Interviewer: The target is a bacterial protein containing a co-chaperone DjlA N-terminal domain.

Target sequence: MSELSKSAVQLNTMIKTAIHDEKITPWEREQIMMLADEDGIIDSHEKALLGQLQDMIQSGAIKLMKE

Starting nanobody, numbered sequentially: DVQLVESGGGLVQAGGSLRVSCAASGRTSSILSMGWFRQAPGKEREFVAAITWVSGRTYYADSVKGRFTISRDSAKNTVYLQMNSLKPEDTAVYYCAAAQNIYRSYYSRADKYDYWGQGTQVTVSS

The two are predicted to dock like this:
Amino acid sequence: MSELSKSAVQLNTMIKTAIHDEKITPWEREQIMMLADEDGIIDSHEKALLGQLQDMIQSGAIKLMKE
Amino acid sequence: DVQLVESGGGLVQAGGSLRVSCAASGRTSSILSMGWFRQAPGKEREFVAAITWVSGRTYYADSVKGRFTISRDSAKNTVYLQMNSLKPEDTAVYYCAAAQNIYRSYYSRADKYDYWGQGTQVTVSS
Repeated sequence: MSELSKSAVQLNTMIKTAIHDEKITPWEREQIMMLADEDGIIDSHEKALLGQLQDMIQSGAIKLMKE
Repeated sequence: DVQLVESGGGLVQAGGSLRVSCAASGRTSSILSMGWFRQAPGKEREFVAAITWVSGRTYYADSVKGRFTISRDSAKNTVYLQMNSLKPEDTAVYYCAAAQNIYRSYYSRADKYDYWGQGTQVTVSS
């Protein structure tokens, strides 16, 4: 079992929070994008969570907040 | 849907400067980043520059670093590419692109971008 980096922990937390709250700010969405682009933090589980997040934003299940 | 319209292309002598613009309209609140790509005849489309929409972090291809500057005006939903010290090899059609997908490819890859403009011709004469 591999240990997660600080960036991977932060990415996981931000995605799960947005899914749970069903809302996300533009800042949070950009932070998630930037964390996902960093080398060494994306495993298959994180890819699945990112896919779920994107699908829920696109469908409107997660509200993109103004602020 | 997001619509992108480039403007500002033209003919310029080597060593000169030119600024191209890209105005975004439609569902612009979903934009994560915008970028510029270019395509010369007989060549593949190549990355030029990108900017993240909220934070304004910039990225450049090595071939343009130090000569080109990308910027944005969020009030106008417009991104700019200031091109200085132009060379004949900068001659290309310049395309504006916008991304709204958080898990696609890196900023320098064309498949990250969901919307594309029609392009504006930049021609640099010697």

Designer: All structures and binding effects here come from prediction, not laboratory testing.

Interviewer: The nanobody's Thr52 in CDR2 rests against the target's Glu30, and its Tyr106 in CDR3 against Asp37. Should I expect T52Y/Y106K to change binding?

Designer: Yes, the prediction improves, making this the template. Tyr52 keeps Glu30, reaches the target's Met33 and Met34, and hydrogen-bonds to Asp37, while Lys106 only grazes Asp37. A ring covering methionines with a hydroxyl for the carboxylate plausibly helps, though the mutations aren't separated.

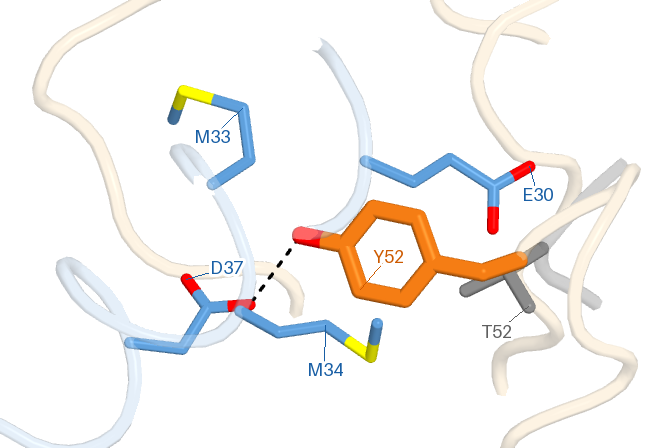
T52Y near Glu30, Met33, Met34 and Asp37, with the old side chain gray, the new orange and target residues blue. The close-ups each come from a single predicted structure, whose polar contacts are dashed; a bond that most other predictions lack is treated as absent in the text.

Interviewer: In CDR3, Asn101 hydrogen-bonds to the target's Gln54, and Tyr107 touches Asp37. Does N101Y/Y107W strengthen the predicted hold?

Designer: No, it weakens sharply, with no reliable placement of the nanobody. Either larger ring might crowd the interface.

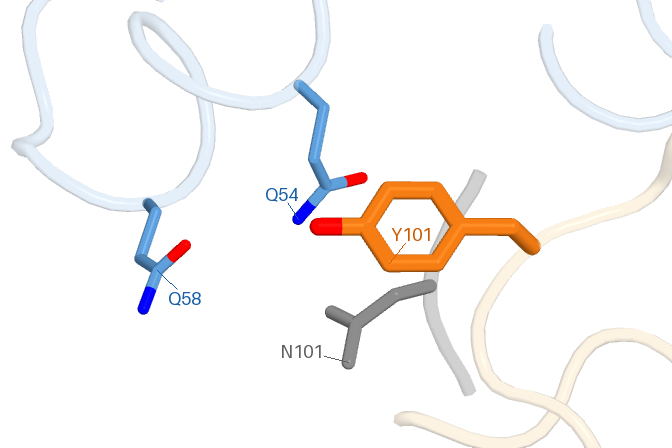
N101Y overlaid on the template's pose, near the target's Gln54 and Gln58.

Interviewer: In CDR2, Val54 touches the target's Pro26, Trp27 and Glu30. Ser55 touches Trp27 and hydrogen-bonds to Glu30. How does V54I/S55F affect the computed favourability of binding?

Designer: It drops steeply, and the pose becomes uncertain. Phenylalanine lacks serine's hydroxyl, which may matter beside that carboxylate.

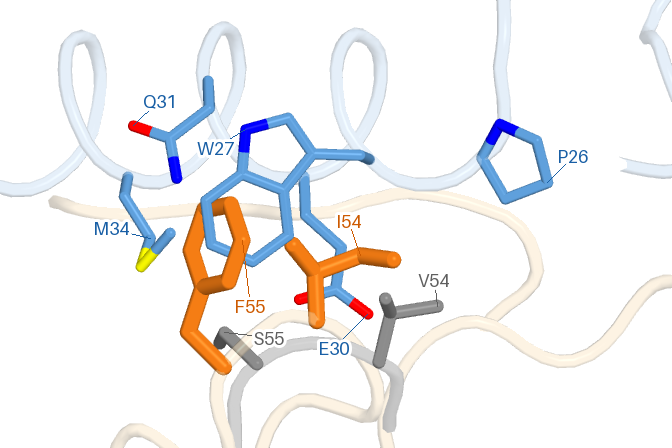
V54I/S55F overlaid on the template's pose, near the target's Pro26, Trp27 and Glu30.

Interviewer: S55R/Y59E replaces that serine and CDR2's Tyr59, which grazes the target's Met34 and Asp37. Will the target be bound less tightly?

Designer: Far less tightly, the prediction says, with no dependable pose. Arginine could pair with Glu30 but may be too long here, and Glu59 might repel Asp37.

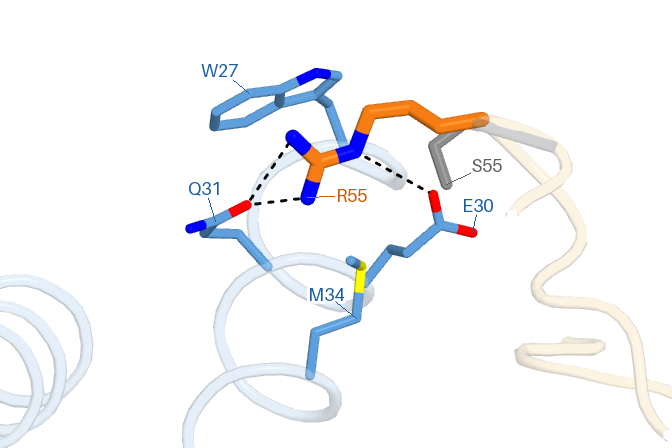
S55R near the target's Trp27, Glu30, Gln31 and Met34.

Interviewer: Should I expect V54G/S55L, at the two residues whose backbones bond to the target's Glu30, to leave binding intact?

Designer: No, predicted binding is much worse and the arrangement unresolved. Glycine may loosen the loop, and leucine offers Glu30 no polar side chain.

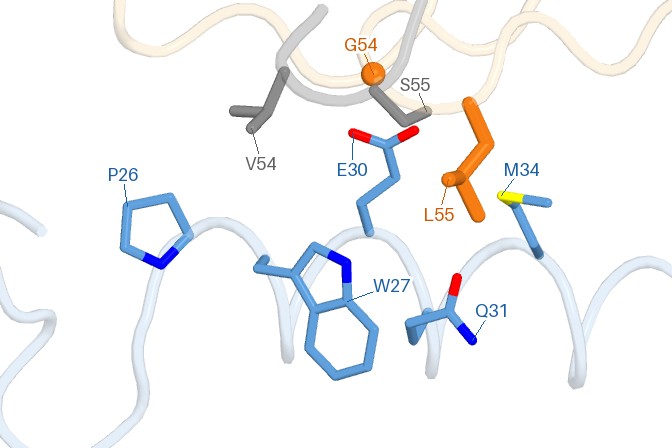
V54G/S55L near the target's Pro26, Trp27 and Glu30.

Interviewer: Tyr52 spans the target's Glu30, Met33, Met34 and Asp37, while CDR3's Arg104 lies against Lys47. Does Y52H/R104K strengthen binding?

Designer: No, it is predicted to be far weaker, without a trustworthy pose. Histidine may be too short to reach Asp37, though Lys104 could contribute.

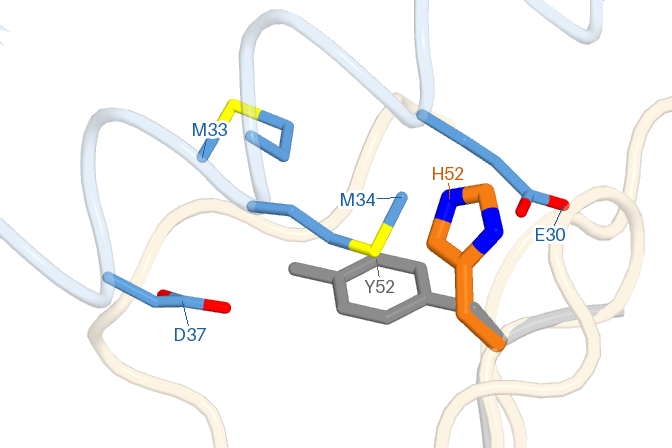
Y52H overlaid on the template's pose, near the target's Met33, Met34 and Asp37.

Interviewer: CDR2's Arg57 touches the target's Met34. CDR3's Ile102 contacts Arg29, Met33, Leu50, Leu53 and Gln54. How does R57V/I102L affect favourability?

Designer: It is essentially unaffected in the prediction, so the template stays. Val57 still meets Met34, and Leu102 loses only Leu50, keeping a backbone bond to Gln54. Nonpolar contact seems sufficient at both side chains.

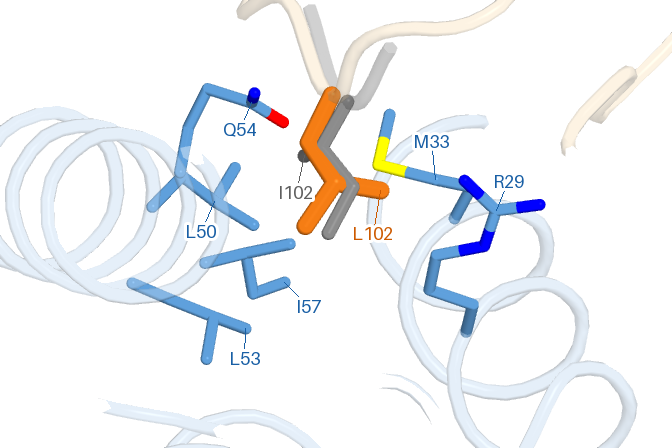
I102L among the target's Arg29, Met33, Leu50, Leu53 and Gln54.

Interviewer: V54I/S105E changes the valine on the target's Pro26, Trp27 and Glu30, plus a CDR3 serine grazing Asp37. Is the target bound less tightly?

Designer: No, about equally tightly as modelled, and the template stands. Ile54 loses Pro26 but keeps Trp27 and Glu30, while Glu105 just brushes Met33. Isoleucine being tolerated points to S55F as the earlier problem.

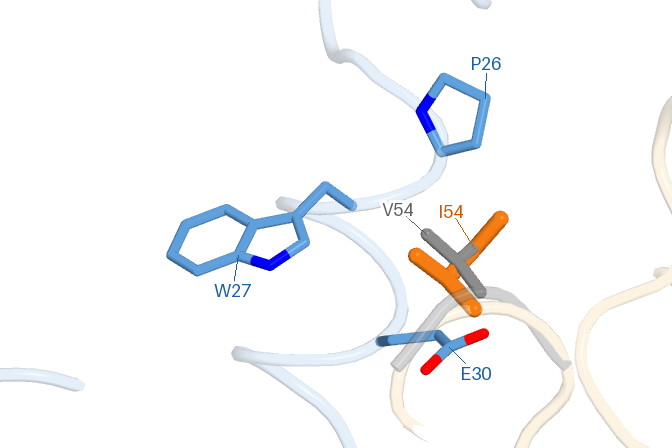
V54I near the target's Pro26, Trp27 and Glu30.

Interviewer: Arg57 rests on the target's Met34, and Arg104 on Lys47. Should I expect R57Y/R104W to change binding?

Designer: Yes, for the better in the prediction, and this becomes the template. Both rings keep those partners, and the nanobody's Tyr59 gains a hydrogen bond to Asp37. Removing a positive charge beside Lys47 may help, as may aromatic packing on methionine.

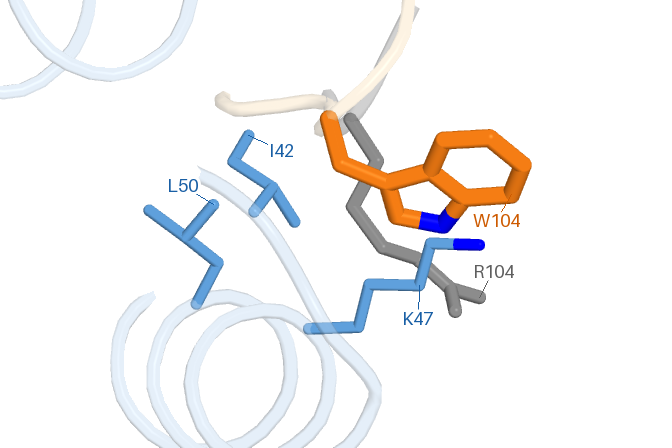
R104W near the target's Ile42, Lys47 and Leu50.

Interviewer: Now Trp104 touches the target's Lys47, and Tyr107 its Asp37. Does W104I/Y107K strengthen the hold?

Designer: No, predicted binding gets weaker. Ile104 keeps Lys47 and adds Leu50, but Lys107 finds no lasting partner. The nanobody's Tyr59 loses its Asp37 bond, and its Lys106 approaches Lys47, so repulsion may contribute.

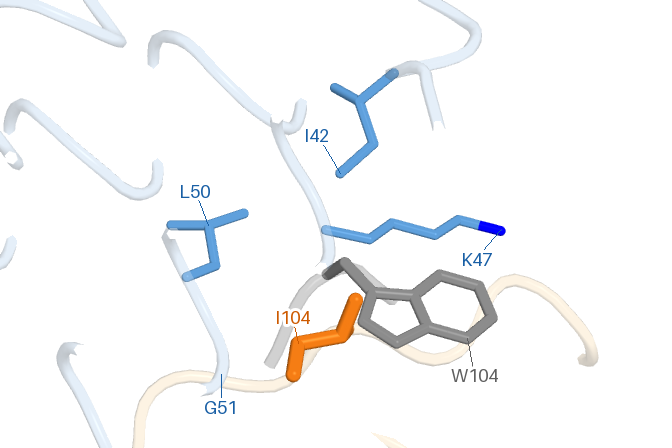
W104I near the target's Ile42, Lys47 and Leu50.

Interviewer: Val54 sits on the target's Trp27 and Glu30, and CDR3's Gln100 bonds to Arg29 through backbone. How does V54G/Q100T affect favourability?

Designer: The computed favourability plunges, leaving the pose in doubt. Both Gly54 designs fare badly, suggesting this position needs a side chain, although each carries another mutation.

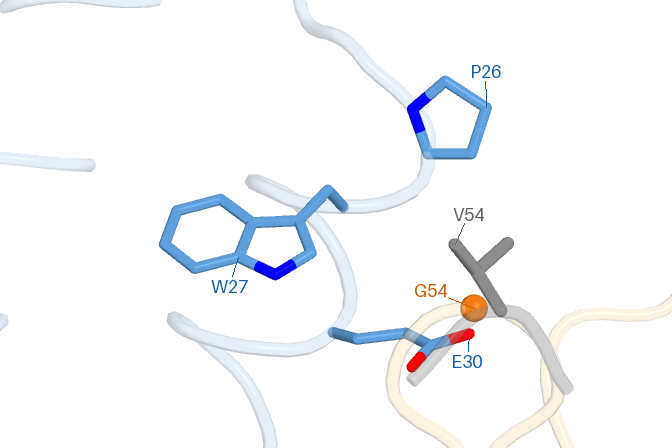
V54G overlaid on the template's pose, near the target's Pro26, Trp27 and Glu30.

Interviewer: Tyr52 hydrogen-bonds to the target's Asp37, and Asn101 to Gln54. Will binding be looser after Y52L/N101G?

Designer: Yes, it is expected to be much looser, with no settled placement. Neither replacement can make those side-chain bonds, and either loss could be responsible.

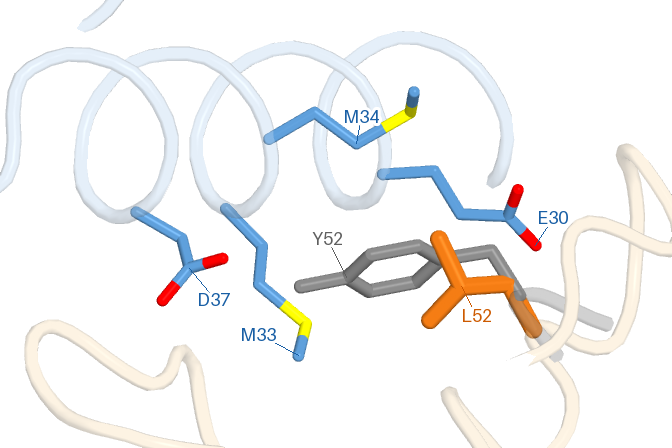
Y52L near the target's Glu30, Met33, Met34 and Asp37.

Interviewer: CDR2's Trp53 and Ser55 both hydrogen-bond to the target's Glu30. Should I expect W53S/S55R to leave binding intact?

Designer: No, the prediction worsens greatly and gives no credible pose. Arginine may again fit poorly, or tryptophan may support the loop's shape.

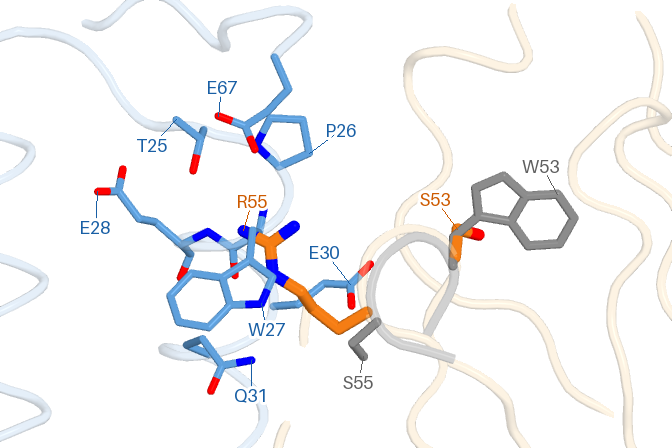
W53S/S55R overlaid on the template's pose, near the target's Pro26, Trp27 and Glu30.

Interviewer: Val54 touches the target's Trp27 and Glu30, and Asn101 bonds to Gln54. Does V54R/N101Q strengthen binding?

Designer: Yes, it strengthens predicted binding and becomes the template. Arg54 keeps those contacts, adds Pro26 and forms a salt bridge with Glu67. Gln101 touches Gln54 without the hydrogen bond, while the nanobody's Tyr103 gains Gly51, Gln54 and a bond to Asp55. Either the charge pair or the added CDR3 contact could explain it.

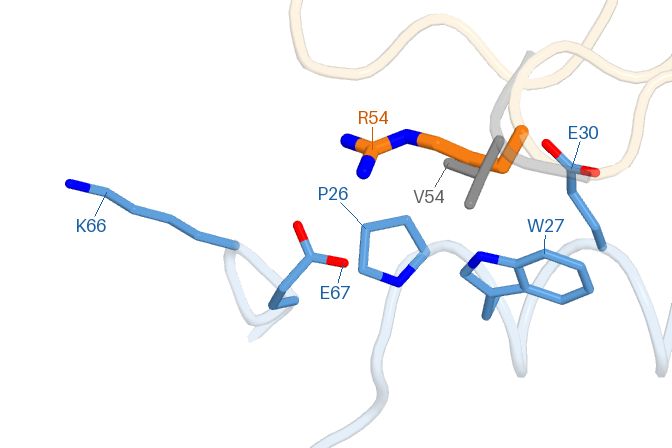
V54R near the target's Pro26, Trp27, Glu30 and Glu67.

Interviewer: CDR1's Ser30 makes a backbone bond to the target's Arg29, and Ser55 contacts Trp27 and Glu30. How does S30N/S55Y affect favourability?

Designer: It falls heavily in the prediction, and the pose is unreliable. Tyrosine has a hydroxyl too, so size may be the difficulty at 55, though Asn30 isn't cleared.

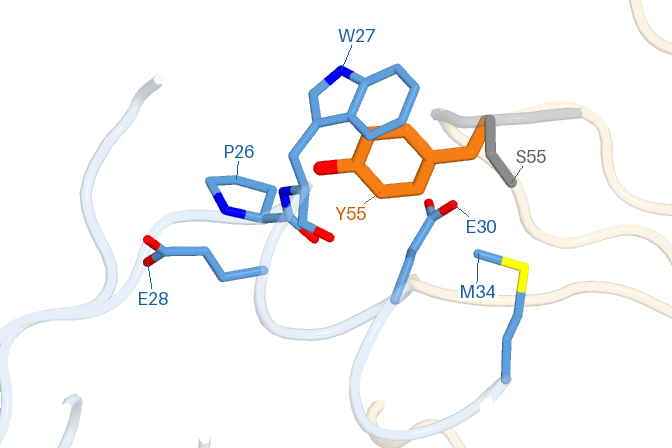
S55Y overlaid on the template's pose, near the target's Trp27, Glu30 and Met34.

Interviewer: Tyr59 hydrogen-bonds to the target's Asp37, and CDR3's Lys112 skims Met33. Is the target held less tightly after Y59N/K112R?

Designer: Yes, far less tightly as modelled. Arg112 forms a salt bridge with Asp37, but Asn59 loses steady contact, the nanobody shifts, and its Tyr103 leaves Gly51, Gln54 and Asp55. One new charge pair apparently cannot offset those losses.

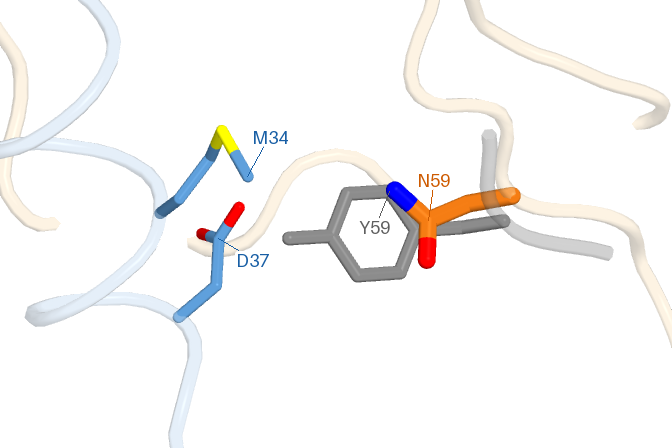
Y59N near the target's Met34 and Asp37.

Interviewer: Which design comes out best?

Designer: The one carrying T52Y/V54R/R57Y/N101Q/R104W/Y106K, predicted to bind far better than the start, with a confidently modelled interface.

Final sequence: DVQLVESGGGLVQAGGSLRVSCAASGRTSSILSMGWFRQAPGKEREFVAAIYWRSGYTYYADSVKGRFTISRDSAKNTVYLQMNSLKPEDTAVYYCAAAQQIYWSKYSRADKYDYWGQGTQVTVSS

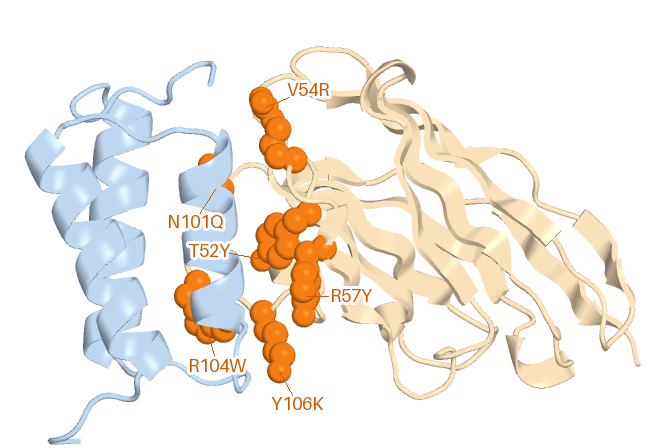
The final complex, with the target pale blue, the nanobody pale orange and mutated side chains as orange spheres.

Interviewer: What does this target want from a binder?

Designer: The predictions favor backbone bonds from nanobody positions 53 to 55 to the target's Glu30, with small, polar serine at 55 and arginine at 54 reaching Glu67. They favor tyrosines at 52 and 59 bonding to Asp37, with 52 and 57 covering the methionine patch.

In CDR3, they favor an amide at 101 beside the target's Gln54, an aliphatic residue at 102 against Met33 and Leu53, and Tyr103 bonding to Asp55 and Gln58. Trp104 lies across a largely nonpolar patch including Ala36, Ile42 and Leu50, and Tyr107 rests on Asp37. Backbone bonds from 30, 31 and 100 hold Arg29.

They disfavor bulk at 55, glycine at 54, shorter replacements for Tyr52 or Tyr59, and probably positive charge near Lys47. Since every mutation comes paired, these individual preferences remain inferences.